# Substitutions in a minibinder against a bacterial nucleotidyltransferase

The target is a bacterial nucleotidyltransferase: MRDTKERLQDMLEAIAAIERYSNRDRSTFEQDELLQVWFLYHLQIIGEAARALPKEVRALAPDIPWPKIIGMRNVLVHGYFAVDKDIVWEAVTRDIPTLKFALEGLLKKLEQLGYGG

The starting minibinder is: GIEERMEELRKKMYRLPGLQQKAIKLEDEGNEEELLKLFEEVVEETGDSEGENENEEIDARYWKSLKKIFRKLEKLHEEYFALQEELKELKRRQ

Predicted structure:
């Protein structure tokens, strides 16, 4: 439980990194391999941080699709070069803004429950 | 030159995703022996030994390694795109 806030902050940091370049259009994304790698990397850390959260903490935010978020860590387990651009783009443009808002709410709820003292 | 430096950065940026994938796979498998080797590889590839503690639990060291990869990737990305803009300006000037 002590690391719970740190993992949530890691997720929000990764989201901020994604948002730094999320104003690019689809064509730019498809032509820029380094941007693709940048997004993929941060999506994977978001999934890994979500996996590290206790089930009790995840239960406090049942509207977050935790299996989907955790699944982002596994997208490239089989091959570094087999990046699915549609999955990455959808996550960046659709899932991340919703997740950001929900995670900020979860942090506030943890503070109300006395996790920050 | 600028183009040569950009190529060096590109090569490093492609190695870091591979290192992150390896870390995630080894952690999933519970392969502590290979994770210990990976922690050293991360220090070598990132040049970042901050906060390394061999007496820490594997999970804590794993998270520190992932963060080192992230910081390095962000740094390389920023340098690469700054150089890319410089190159565009030089070509425009003739």
């Amino acid at each position: 439980m002590r690391d719970t806030k740190e993992r949530l902050q890691d997720m929000l940091e990764a989201i901020a990194a994604i948002e730094r370049y999320s104003n690019r259009d689809r064509s730019t994304f498809e032509q820029d391999e380094l941007l693709q790698v940048w997004f993929l990397y941060h999506l994977q850390i978001i999934g890994e941080a979500a996996r590290a959260l206790p089930k009790e903490v995840r239960a406090l935010a049942p509207d977050i699709p935790w299996p989907k978020i955790i699944g982002m860590r596994n997208v490239l387990v089989h091959g570094y070069f087999a990046v699915d651009k549609d999955i990455v783009w959808e996550a960046v443009t659709r899932d991340i803004p919703t997740l950001k808002f929900a995670l900020e709410g979860l942090l506030k709820k943890l503070e109300q429950l006395g996790y920050g003292g | 030159g600028i183009e040569e430096r950009m190529e060096e950065l590109r090569k490093k940026m492609y190695r870091l995703p591979g290192l992150q994938q390896k870390a995630i796979k080894l952690e999933d498998e519970g392969n502590e022996e290979e994770l210990l080797k990976l922690f050293e590889e991360v220090v070598e590839e990132t040049g970042d030994s901050e906060g390394e503690n061999e007496n820490e639990e594997i999970d804590a060291r794993y998270w520190k390694s992932l963060k080192k990869i992230f910081r390095k990737l962000e740094k390389l990305h920023e340098e690469y795109f700054a150089l890319q803009e410089e190159l565009k300006e030089l070509k425009r000037r003739q």

All structures and changes in binding described here are computed predictions rather than laboratory measurements.

## P17E

Assessment of P17E, in helix 1 of the binder, predicts essentially unchanged binding. The original proline rests against target Val37 and Tyr41, whereas glutamate loses Val37 but adds a hydrogen bond to its contact with Tyr41. These changes may offset each other, and the starting design remains the running best.

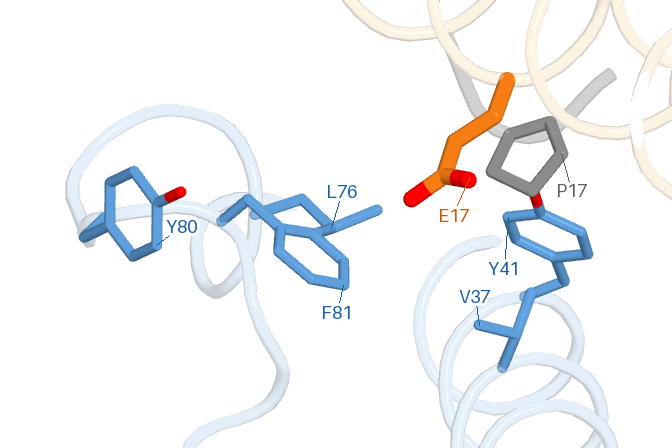
P17E is shown with the old side chain in gray, the new one in orange, and target residues including Val37 and Tyr41 in blue. Only one of the repeated predictions is pictured each time, with dashes for its possible hydrogen bonds; the text goes by what most predictions agree on, which may be fewer bonds.

## K67N

Predicted affinity is compromised by K67N, in helix 3. The lysine forms a salt bridge with target Asp10, despite lying near the positive Arg7. The asparagine cannot be placed reliably, so the explanation is tentative, but a shorter, neutral side chain could not preserve that charge pair. Lysine is retained.

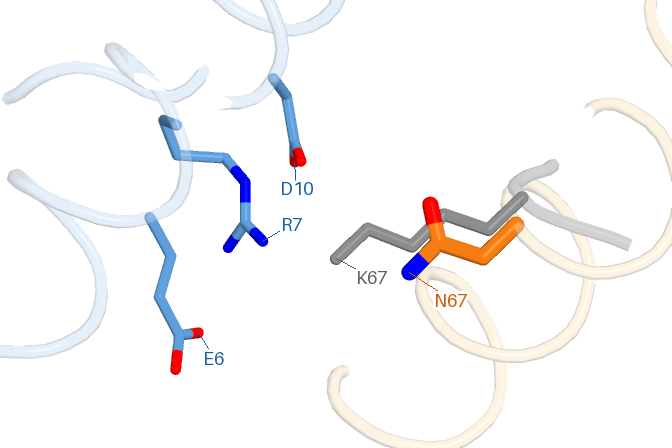
K67N is shown beside target Glu6, Arg7 and Asp10.

## P17L

Once P17L is introduced, the modelled interaction strengthens greatly. Where proline meets target Val37 and Tyr41, leucine lies against target Tyr41 and Tyr80. Nearby, binder Arg10 gains a salt bridge to target Glu33, and binder Tyr14 shifts from target Leu34 to Val37.

Proline tends to disturb helices, but glutamate also removes it and brings no clear benefit, so the gain probably depends on leucine's hydrophobic fit against the aromatic rings. This variant becomes the running best.

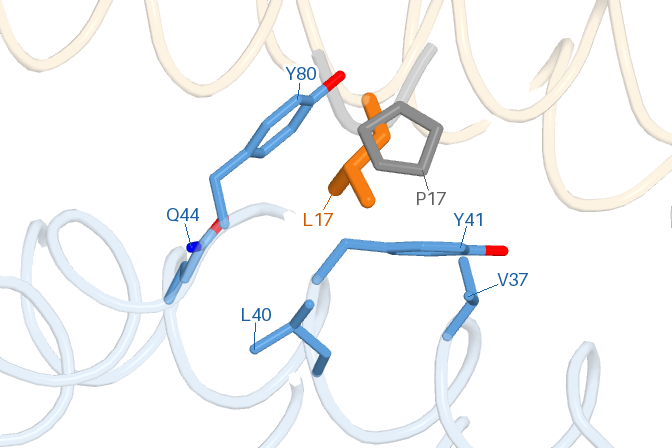
P17L is shown among target Val37, Tyr41 and Tyr80.

## E57A

With E57A, predicted binding moves neither clearly upward nor downward. The position lies in a binder loop, where neither glutamate nor alanine makes a lasting contact with the target, which may explain why the charge is dispensable. The substitution is not carried forward.

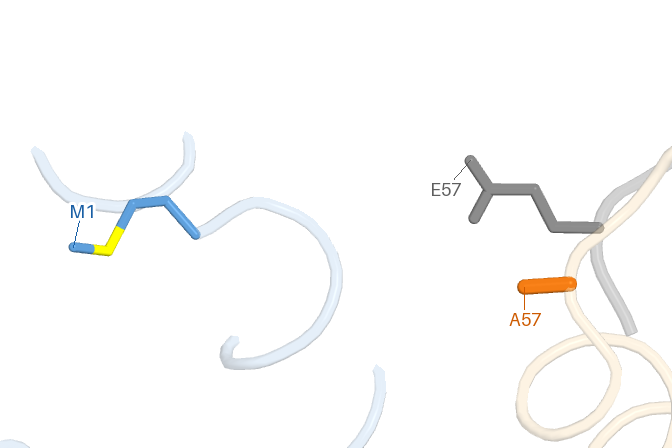
E57A is shown with target Met1.

## W63S

Relative to the running best, W63S makes the predicted interaction far weaker. The helix 3 tryptophan spreads across target Arg7, Glu48, Ala49 and Ala52, while serine only grazes Arg7. A broad indole ring can cover both alanine methyl groups and the aliphatic stems of charged residues, and the contacts gained elsewhere apparently cannot replace that coverage. Tryptophan stays.

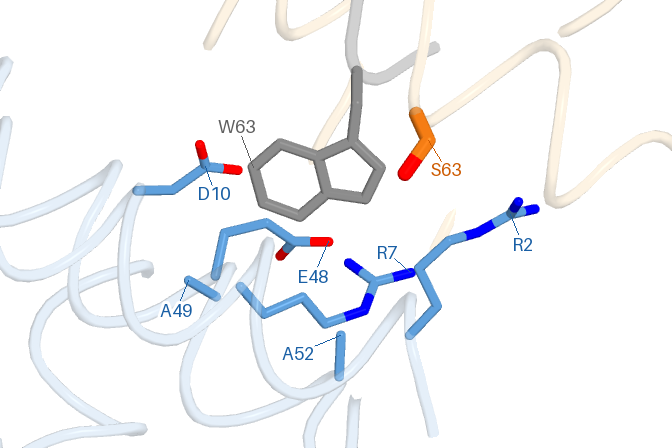
W63S is shown against target Arg7, Glu48, Ala49 and Ala52.

## Y14V

Modelling of Y14V, in helix 1, suggests poorer binding. The tyrosine contacts target Glu33 and Val37, hydrogen bonds to Glu33, and shares a backbone hydrogen bond with target Tyr80. Valine is left touching only target Phe81, presumably because it lacks both the reach and the hydroxyl group. The variant is set aside.

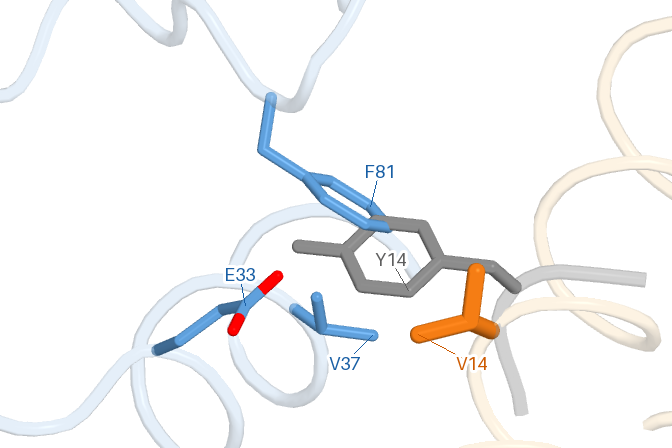
Y14V is shown with target Glu33, Val37 and Phe81.

## Q21I and E27V

Predicted affinity is essentially unaltered by Q21I and E27V together, both in helix 1. At binder position 21, glutamine and isoleucine alike only skim the target around Gln44 and Val77. At position 27, valine gives up a salt bridge to target Arg51 but also removes a negative charge near target Glu48. The effects may cancel, although the pair does not reveal what either substitution does alone. Neither is kept.

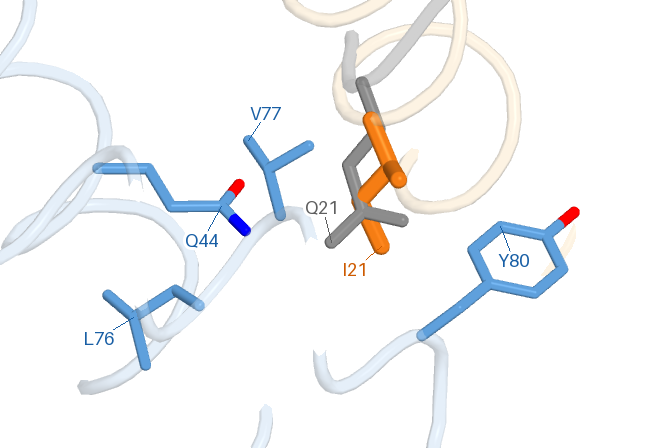
Q21I is shown near target Gln44, Leu76 and Val77.

## E57P

Once E57P is introduced, the computed interaction persists much as before. Like glutamate and alanine, proline at this loop position has no stable contact with the target. The loop appears to tolerate even a restricted backbone, and the running best still carries P17L alone.

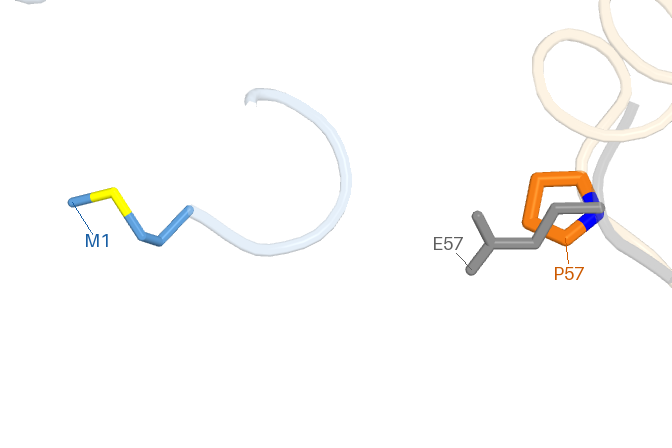
E57P is shown with target Met1.

## I24F and A60R

Predicted binding moves upward with I24F and A60R together. In helix 1, isoleucine scarcely reaches the target, whereas the larger phenylalanine settles against target Gln44, Glu48 and Arg73 and shares a backbone hydrogen bond with Arg73. Binder Glu27 meanwhile loses its salt bridge to target Arg51. In helix 3, an alanine with no persistent contact gives way to an arginine near the similarly charged target Arg2.

The added ring packing is a plausible contributor, but this comparison cannot divide the credit. Both substitutions enter the running best.

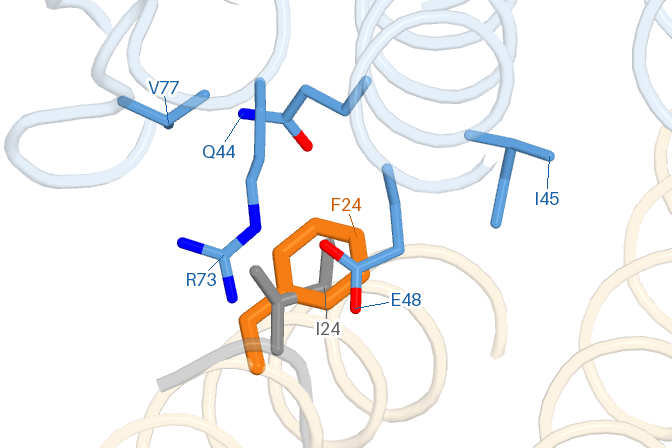
I24F is shown against target Gln44, Glu48 and Arg73.

## I69Y

Compared with the running best, I69Y makes the modelled interaction much weaker. Neither side chain at this helix 3 position holds a steady contact with the target here, so direct contacts do not explain the result. Elsewhere, binder Gln20 loses target Ile45, binder Phe24 loses its backbone hydrogen bond, and salt bridges rearrange. The bulkier tyrosine may disturb how the binder's helices sit together, and isoleucine is retained.

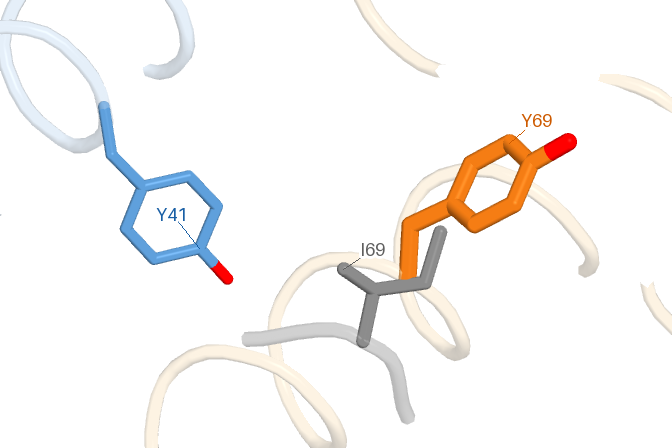
I69Y is shown with target Tyr41.

## F24Y

Evaluation of F24Y predicts poorer binding. The tyrosine preserves the helix 1 phenylalanine's contacts and adds a hydrogen bond to the backbone of target Gln44. However, binder Leu17 loses its packing against target Tyr41, as does binder Gln20 against target Ile45. Accommodating the hydroxyl may displace the helix at a cost greater than the new bond repays. Phenylalanine stays.

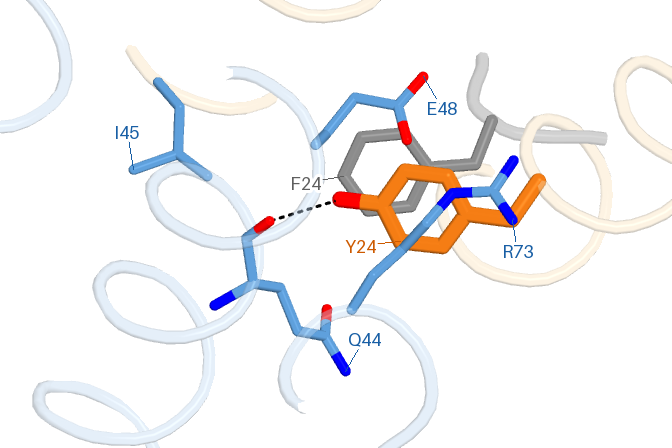
F24Y is shown with target Gln44, Ile45, Glu48 and Arg73.

## K67R

Expected affinity is about the same with K67R. The arginine in helix 3 maintains the salt bridge to target Asp10, adds another to Glu6, and remains near Arg7. Taken with K67N, this suggests that a long, positive side chain matters more than the additional pairing. The running best keeps lysine.

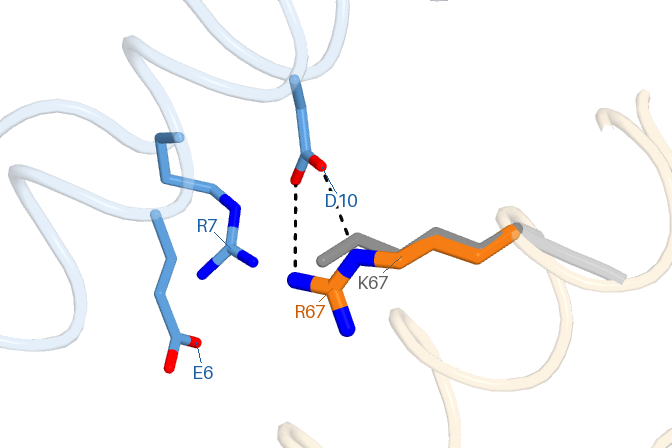
K67R is shown beside target Glu6, Arg7 and Asp10.

## F70V

Once F70V is introduced into helix 3, the predicted interaction strengthens. Phenylalanine lies against target Ala14, Tyr41 and His42, whereas valine meets target Ile45. Binder Leu66 also gains contact with that isoleucine, and binder Glu74 with target His42. The smaller hydrophobic side chain may let neighboring helical turns sit more snugly, and it joins the running best.

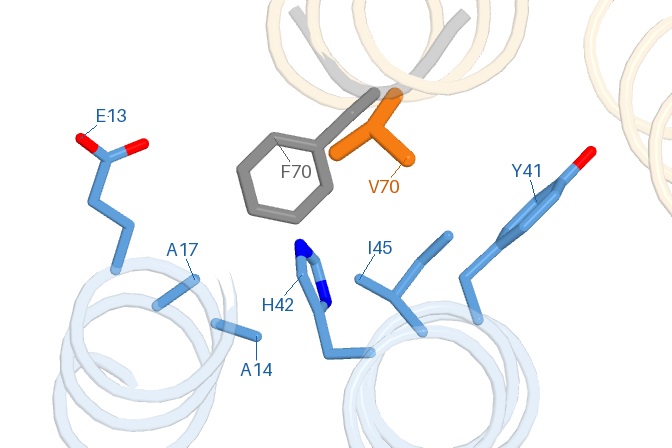
F70V is shown among target Ala14, Tyr41, His42 and Ile45.

## R60S

The direction of predicted binding is downward for R60S. In the current running best, this helix 3 arginine forms a salt bridge with target Asp3 while still lying near Arg2, and serine engages neither. The attraction seems to outweigh the repulsion, suggesting that the arginine contributes in its own right. It is retained.

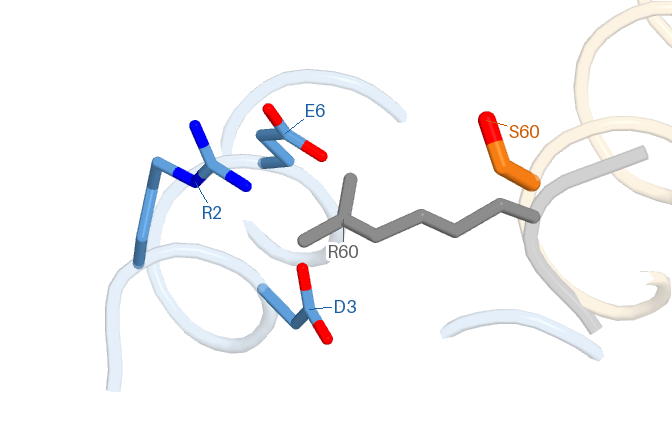
R60S is shown with target Arg2, Asp3 and Glu6.

## Y62W

Relative to the running best, Y62W makes the computed interaction weaker. Either ring at this helix 3 position rests on target Glu48, but only tyrosine hydrogen bonds to it. With tryptophan, binder Phe24 also loses its backbone hydrogen bond and binder Glu74 its packing against target His42. These losses probably outweigh some new packing by helix 1, and tyrosine is kept.

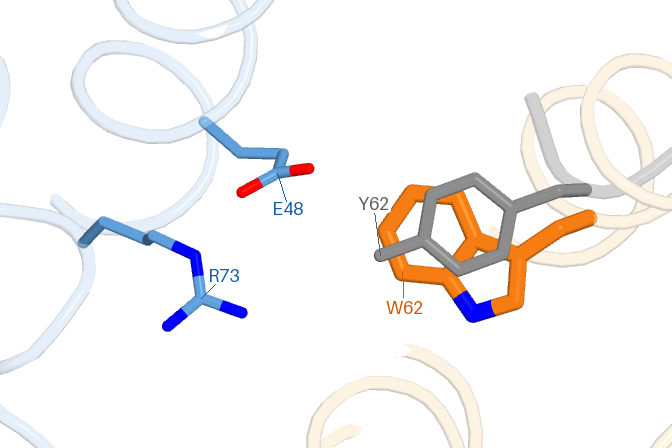
Y62W is shown beside target Glu48 and Arg73.

## M13I

Modelling of M13I, in helix 1, suggests better binding. Methionine and isoleucine both contact target Leu34, so the local partner does not explain the gain. Farther away, binder Trp63 gains packing against target Ala52, and binder Glu78 against target Trp38, perhaps because the branched side chain subtly reseats the binder. The substitution is carried forward.

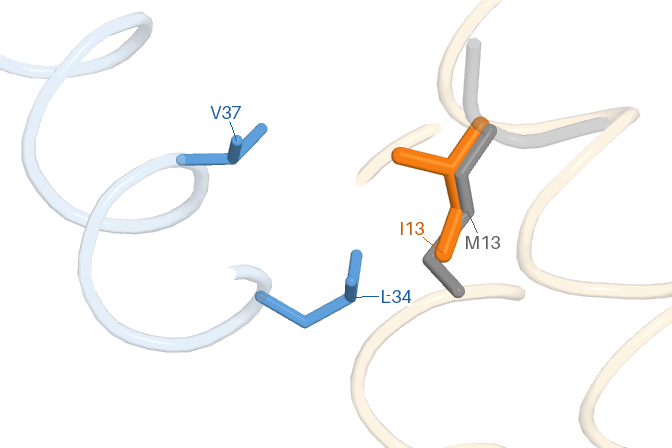
M13I is shown with target Leu34 and Val37.

## M13I, P17L, I24F, A60R and F70V combined

The best design overall carries these five substitutions and is predicted, with a confidently modelled interface, to bind far better than the start.

Its sequence is: GIEERMEELRKKIYRLLGLQQKAFKLEDEGNEEELLKLFEEVVEETGDSEGENENEEIDRRYWKSLKKIVRKLEKLHEEYFALQEELKELKRRQ

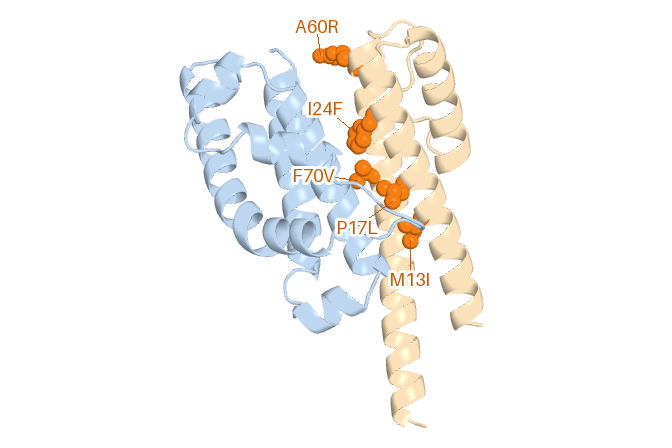
The final complex shows the target in pale blue and the binder in pale orange, with side chains that differ from the start as orange spheres.

## What the predictions favor against this target

Helices 1 and 3 of the binder carry the interface. On helix 1, the predictions favor isoleucine at position 13 against target Leu34, a hydrogen-bonding tyrosine at 14 beside target Glu33, a hydrophobic leucine at 17 against target Tyr41, and phenylalanine at 24 across target Gln44, Glu48 and Arg73.

On helix 3, they favor tyrosine at 62 to bond with target Glu48, a broad tryptophan at 63 over target Ala49 and its neighbors, and a compact valine at 70 against target Ile45. Positive side chains at 60 and 67 complement target Asp3 and Asp10, respectively.

The predictions most strongly disfavor shrinking binder Trp63 to serine or enlarging binder Ile69 to tyrosine. They also argue against neutralizing positions 60 and 67, shortening 14, or enlarging the rings at 24 and 62, while loop position 57 tolerates both replacements tried. Neither extra bulk nor an extra polar bond reliably improves predicted binding, so each is best judged by its effect on the whole interface.